# A nanobody against a helix-turn-helix regulator

The surface this nanobody covers is a patch of helices and adjoining loops on a helix-turn-helix transcriptional regulator from Eubacteriales. It mixes hydrophobic side chains with polar groups and exposed backbone. Every structure and binding effect described here is a computational prediction, not a measurement.

Target sequence: MTYNDNIKRLREQHGMSQAEVANAIGVSKAAVCGWELGNKTLSIANLCCLADLFLVTTDEILGRRSK

Starting nanobody: EVQLQASGGGLVQAGGSLRLSCAASGRTFDIFKWAWFRQAPGKEREFVTAIIWSTGSASYTDSVKGRFTISRDNAKNTVYLEMNSLKPEDTAVYYCATGVFSRKGGSKRRRLTSYWGQGTQVTVSS

Predicted complex (target, then binder):
């Protein structure tokens, strides 16, 4: 259970392509793809952007939701 | 900035229908997408549906597919949630939310900022 699975889940839940996510937060499609595959490190700035994009907390993306 | 007004909640019997609306006021020309979330008593807030403003493309959580429909009225800066075949499990406070690009003079970079409306109560009795 990793943040890469959570990014993919949220993106698909919100009906967005990797390109649409990339364009929305100002990164390359390759960066989004890399995050989802686990090939690329997610910066704190981009984590916050994804949280705002998907209307969730950063803890939800990181998999640190409280019980 | 942007203010959201959600309305249309109420009490309905199982099998019934309701239509929620969420109107945006303020600076609204950079709206990127809209979403509905809901929170039942004692549960965490959960995603219900979203629509991308520019394309009209919508997505739904599995438990509402085929029963709920999100739609938009670009001219009124309003989104709707048509809820059909309602079940007691749909009882919750429903929140609309929007992601809006902010633009500051001279700047070519935009930040996505989220705005949330006050919730509207939906109660489905058996």

Numbering runs sequentially along each chain, with no antibody scheme, and residues are the binder's unless marked as the target's.

At the start, F32 in CDR1 lies against target M16, A24 and L53, while K33 hydrogen-bonds to target H14 and the backbone of L53. Framework F47 and CDR2 residue S59 meet target Q13 and H14. F37, A97 and W116 gather around target L55, and E44 forms a salt bridge with target R65. Each candidate is built on the running best, initially this design, and compared with it.

## CDR3 around target A24, D52 and L53

What happens when CDR3 takes L112F and S114V together?

Prediction: The pair is deleterious. L112 rests on target L53, and S114 only grazes target D52 and L55. Both replacements add hydrophobic surface, but the candidate cannot be placed reliably on the target, so contacts offer no explanation.

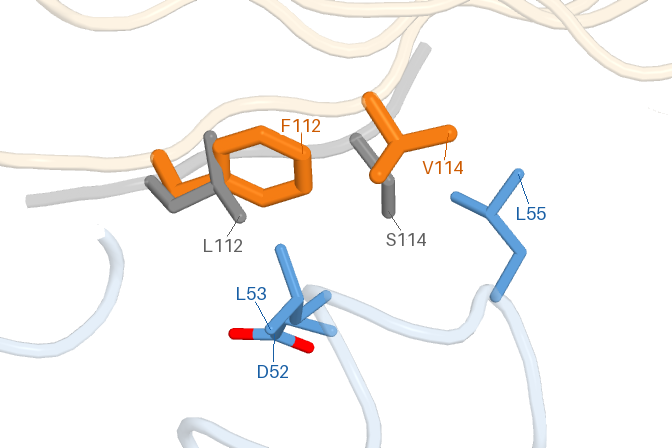
L112F and S114V near target D52, L53 and L55, with old side chains gray, new ones orange and target residues blue. Only one of the repeated predictions is pictured each time, with dashes for its possible hydrogen bonds; only those that persist from model to model count as bonds in the text.

How does L112F fare alongside I52F in CDR2?

Prediction: This combination is deleterious too, and the starting design stays. Binder I52 has no lasting contact with the target for a ring to build on. With the candidate's placement uncertain, we cannot tell which phenylalanine is responsible.

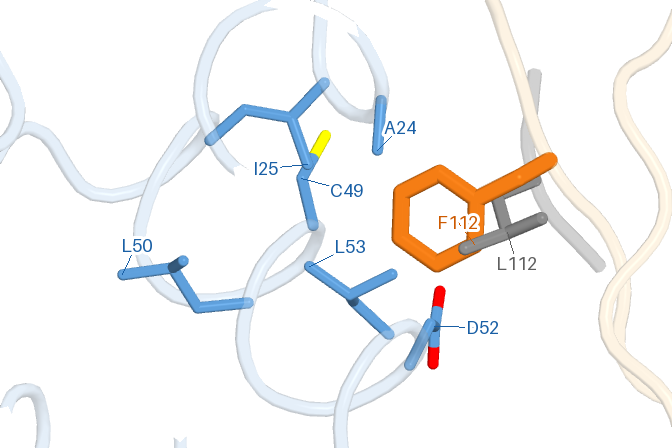
L112F beside target A24, I25, D52 and L53.

And if L112F comes with G99N, also in CDR3?

Prediction: The changes are beneficial, and both enter the running best. Where glycine made no steady contact, N99 hydrogen-bonds to the backbone of target D52 and lies against L53 and L55. F112 keeps leucine's contact with target L53 and extends to A24 and D52.

Nearby, R109 reaches target C49, and R110 meets target A24 and pairs backbone to backbone with I25, although S59 and F101 lose some packing. The loop seems to settle more fully onto the target. N99 may let the larger ring be useful, but neither change is tested alone.

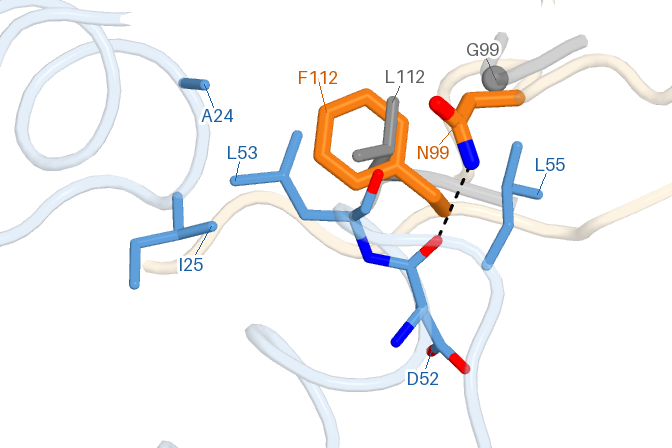
G99N and L112F with target A24, I25, D52, L53 and L55.

What do R110Y and F112W do in the same loop?

Prediction: Their effect is deleterious. W112 keeps the packing partners of phenylalanine and adds a hydrogen bond to the backbone of target A24. Y110, however, loses the backbone pairing with target I25, and R109 lets go of target N46 and C49. One new bond probably cannot repay the loosening of the neighboring stretch.

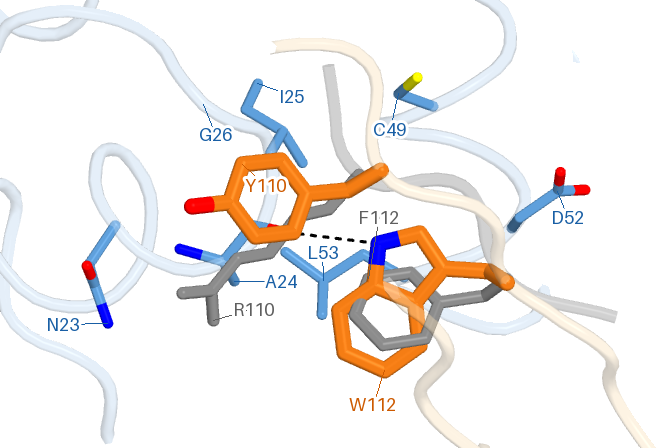
R110Y and F112W among target A24, I25, C49, D52 and L53.

Suppose CDR3 receives F101P and S114V: which way does it go?

Prediction: This pair is beneficial and is carried forward. F101 was by now only brushing target A24, so little contact is sacrificed to proline, which may stiffen the loop. V114 trades serine's hydrogen bond to the backbone of target D52 for packing against D52 and L55. R110 gains a bond to the backbone of target A24, R111 reaches target C48, and S59 again rests on target H14, while A97, N99 and R110 each shed some packing. The credit belongs to the pair, since S114V has also appeared in a deleterious candidate.

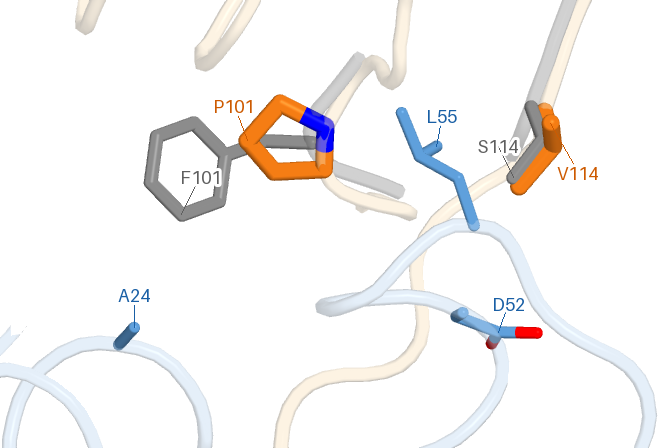
F101P and S114V near target A24, D52 and L55.

## Target L55 and the helix bearing C49

What follows from A97N and V114L, at the two ends of CDR3?

Prediction: The result is strongly deleterious. N97 presses on target L55, which alanine hardly reached, and L114 retains valine's partners, while F32 loses target A24. These contacts do not account for so large a drop. Crowding, or burial of a polar amide beside a leucine, is a possible cause.

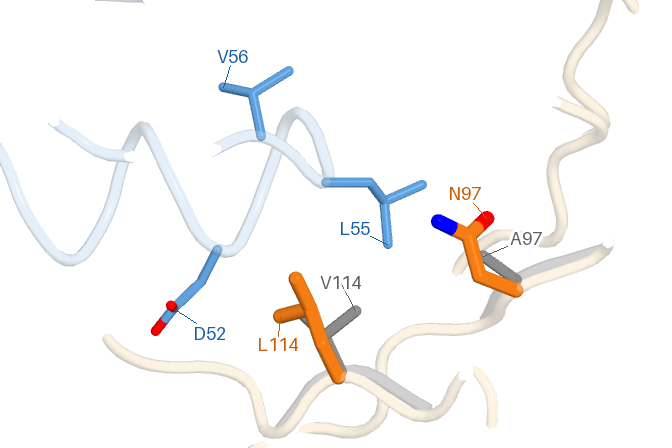
A97N and V114L beside target D52, L55 and V56.

How about F32I in CDR1 with R111Y in CDR3?

Prediction: Together they are strongly deleterious. In the running best, F32 spans target M16, A24 and L53, and R111 lies along target C48 and C49 while forming a salt bridge with D52. No dependable arrangement emerges for the candidate, plausibly because a broad ring and a complementary charge vanish at once.

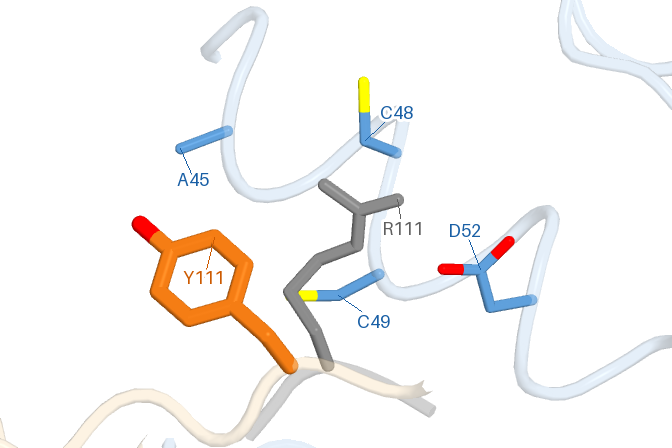
R111Y with target A45, C48, C49 and D52.

What if R111Y is paired with R110H instead?

Prediction: The candidate is deleterious. H110 preserves the hydrogen bonds to the backbone of target N23, A24 and I25. Y111 holds only target C49, giving up C48 and the salt bridge to D52, and the backbone of F112 also loses its bond to target D52. A poorer hold on that aspartate is the likely cost.

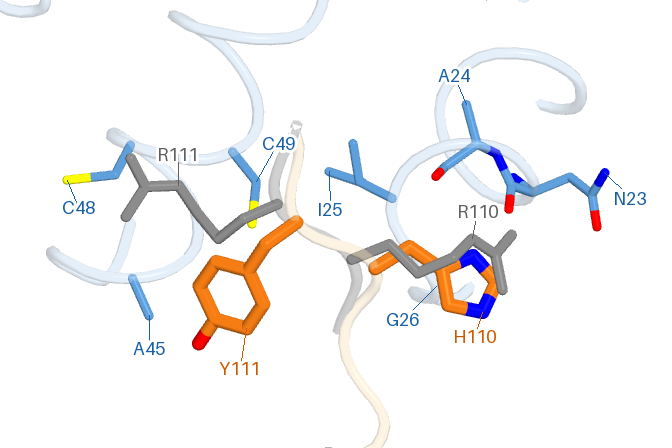
R110H and R111Y near target N23, A24, I25, C48 and C49.

Where do R111G and F112Y leave the design?

Prediction: They have a deleterious effect. Y112 packs much as phenylalanine does and bonds to the backbone of target A24, but glycine has no side chain to offer target D52. R110 also loses its bonds to target N23 and A24, and F32 slips off target A24. The missing salt bridge may matter, as may competition from the tyrosine hydroxyl.

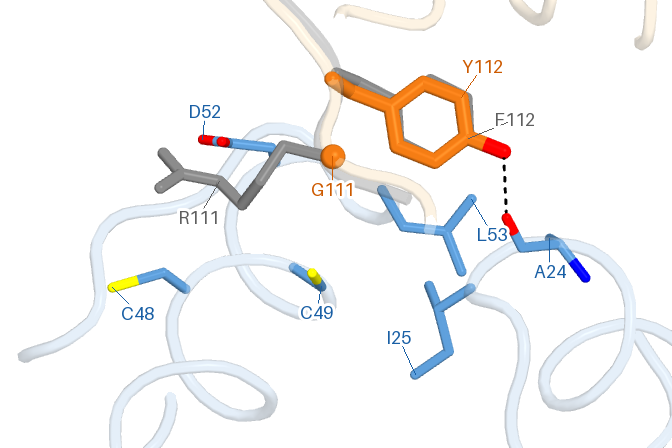
R111G and F112Y among target A24, C48, C49, D52 and L53.

What comes of R109A and R110Y, a step earlier in the loop?

Prediction: These changes are deleterious. R109 had covered target A45, N46 and C49, whereas alanine merely skims target A24, I25 and G26. Y110 loses arginine's hydrogen bonds, and R111 packs less extensively. Both candidates with Y110 lack the pairing with target I25, suggesting that a side chain can disturb even a bond made by the backbone.

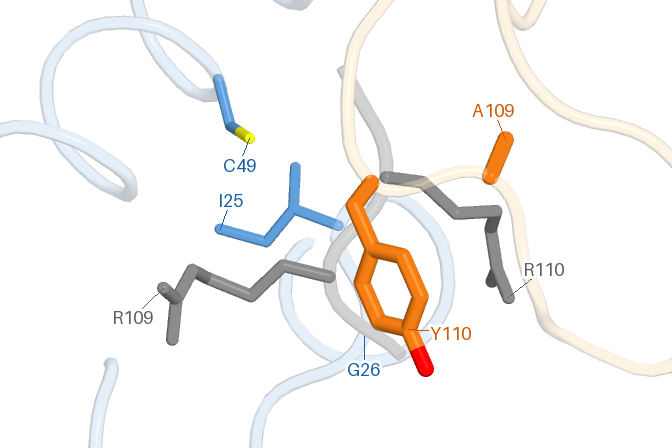
R109A and R110Y near target I25, G26 and C49, with the old binder laid onto the new pose.

How does the interface respond to A97W and K108N in CDR3?

Prediction: The response is strongly deleterious. A97 sits just at the edge of target L55, and K108 lightly brushes target I25 and G26. The candidate has no trustworthy placement, so we can only infer that tryptophan may be too large for the base of the loop.

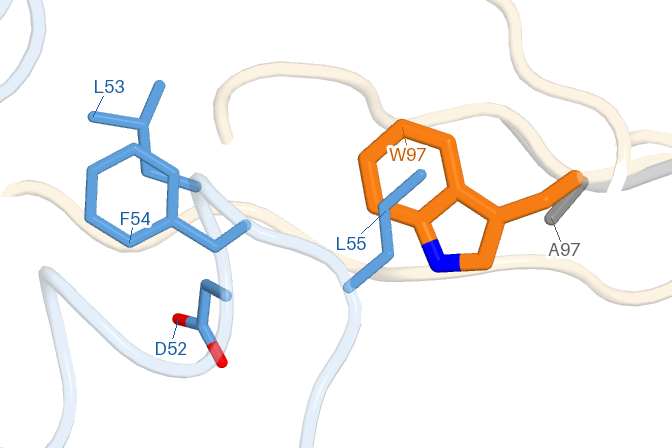
A97W beside target D52, L53, F54 and L55, with the candidate laid onto the earlier design's pose.

## The surfaces around target H14 and A24

What is the effect of S59N in CDR2 with K108S in CDR3?

Prediction: It is neutral, and the running best stands. S59 bonds to the backbone of target Q13 and H14; asparagine shifts those bonds to target E12 and Q13 and rests against H14 and G15. This looks like an even exchange, while S108 stays as peripheral as lysine was.

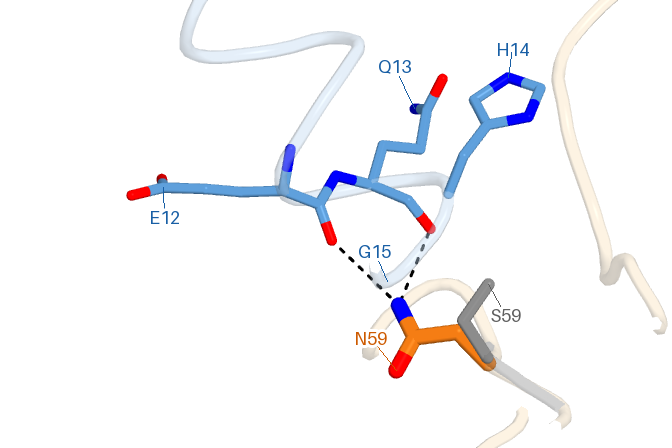
S59N with target E12, Q13, H14 and G15.

What would you expect from A97F and R110D in CDR3?

Prediction: The combination is strongly deleterious. A ring replaces the small alanine near target L55, and a short acid replaces the arginine bonded to the backbone of target N23, A24 and I25. The new contacts cannot be assigned with confidence. Crowding is plausible, and an aspartate side chain cannot donate hydrogen bonds to backbone carbonyls.

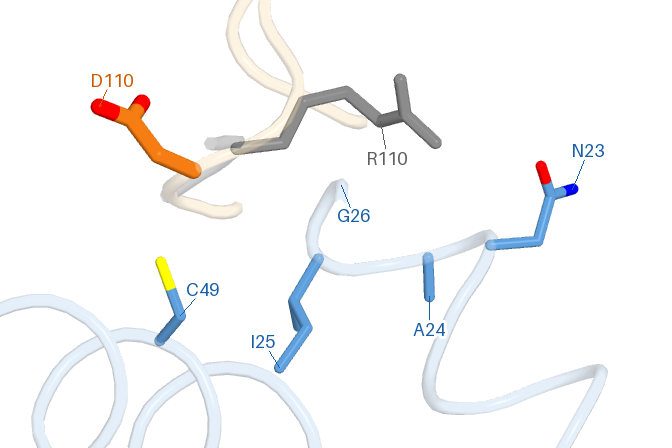
R110D near target N23, A24, I25, G26 and C49.

How do F32K in CDR1 and R109T in CDR3 compare with the running best?

Prediction: They are deleterious by a wide margin. K32 makes no stable contact where phenylalanine covered target M16, A24 and L53. T109 only grazes arginine's former partners, and R110 loses its bond to target A24. A charged residue is a poor match for that hydrophobic patch, making F32K a reasonable suspect.

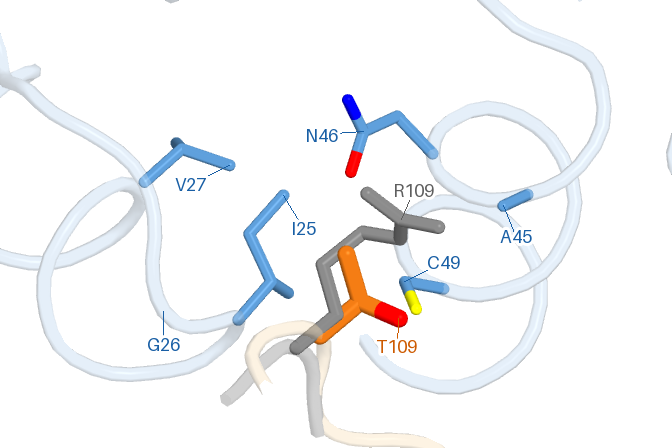
R109T beside target I25, A45, N46 and C49.

What about I52V in CDR2 together with T98I in CDR3?

Prediction: The outcome is neutral, so neither is kept. Valine gives up a glancing contact with target M16, and I98 stays as marginal to target L55 as threonine was. F32 also loses target M16, which hints that this edge of the patch is forgiving.

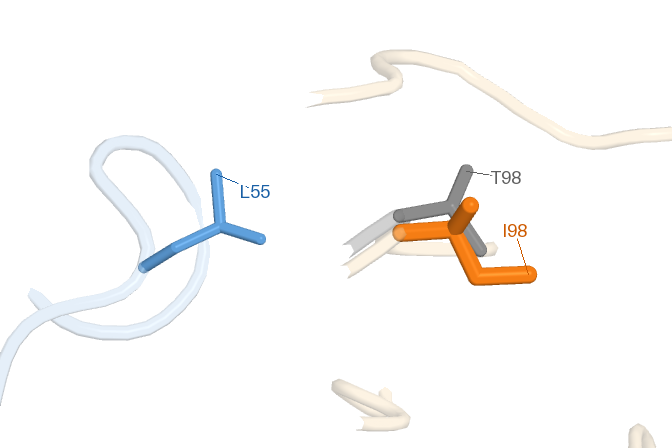
T98I next to target L55.

What happens with K33E in CDR1 and F112L, a return to leucine in CDR3?

Prediction: This candidate is deleterious. E33 still bonds to target H14 but no longer to the backbone of L53, as expected when a donor becomes an acceptor. L112 holds target L53 without reaching A24 or D52, and S59, R110 and R111 lose contacts too. Either change could be responsible.

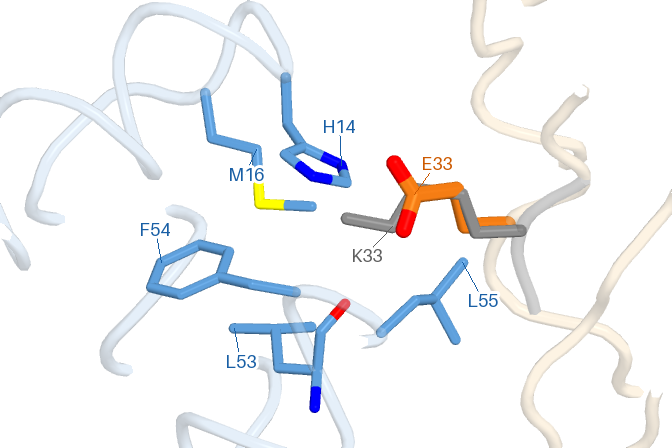
K33E among target H14, M16, L53, F54 and L55.

And K33Q, accompanied by R109L in CDR3?

Prediction: The pair is neutral and is not adopted. Glutamine keeps lysine's bonds to target H14 and L53, suggesting that hydrogen bonding matters more here than positive charge. L109 leaves target A45, N46 and C49, so arginine's packing there may be dispensable.

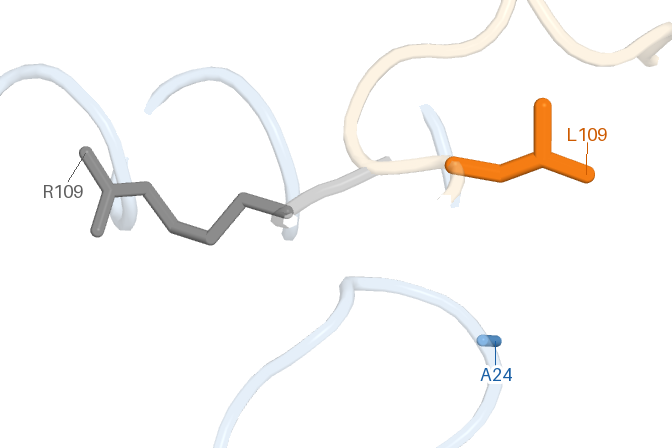
R109L near target A24, with the old binder laid onto the new pose.

How does I52V in CDR2 fare with F112R in CDR3?

Prediction: The two are deleterious together. R112 bonds to target A24 and D52 but loses the ring's packing against A24 and L53, while K33 and R110 each lose a bond to the target backbone. V52 again makes no steady contact. Because I52V was part of a neutral pair, F112R is the likelier cause.

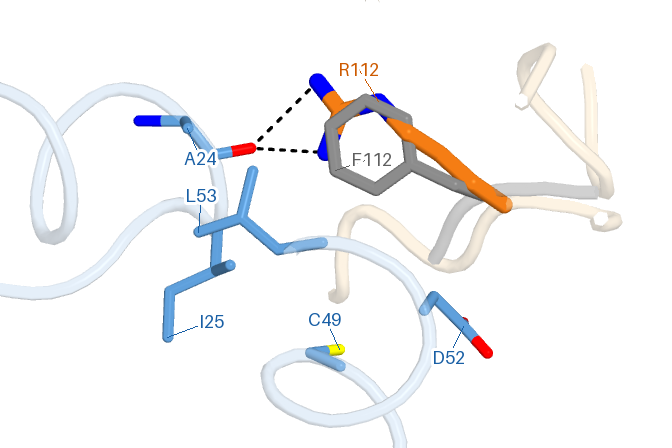
F112R with target A24, I25, C49, D52 and L53.

## The whole interface

The best design overall carries G99N, F101P, L112F and S114V. It is predicted to be far better than the start, with moderate confidence in its modelled interface.

Final nanobody: EVQLQASGGGLVQAGGSLRLSCAASGRTFDIFKWAWFRQAPGKEREFVTAIIWSTGSASYTDSVKGRFTISRDNAKNTVYLEMNSLKPEDTAVYYCATNVPSRKGGSKRRRFTVYWGQGTQVTVSS

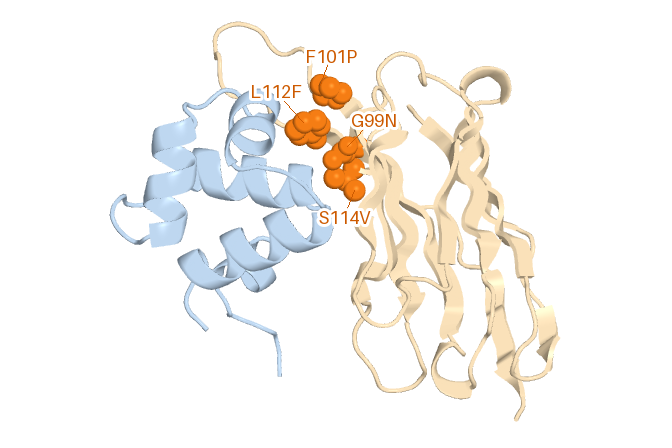
The final complex, with the target pale blue, the binder pale orange and side chains that differ from the start as orange spheres.

What does this target want from a binder? The predictions favor phenylalanine at binder positions 32 and 112, covering the hydrophobic surface of target A24 and L53. Around it they favor hydrogen-bond donors facing exposed target backbone: lysine or glutamine at 33, asparagine at 99 and arginine at 110. R111 supplies the countercharge for target D52, and V114, introduced with P101, lies against target D52 and L55. Framework F37, E44 and F47 also make contacts, though no candidate tests them.

The predictions disfavor charge at 32 or 112, tyrosine or aspartate at 110, loss of R111, and larger residues in place of A97. They appear more tolerant of modest changes at 52, 59, 98 and 108, and of leucine at 109. Because every candidate carries paired changes, these preferences for single positions remain inferences.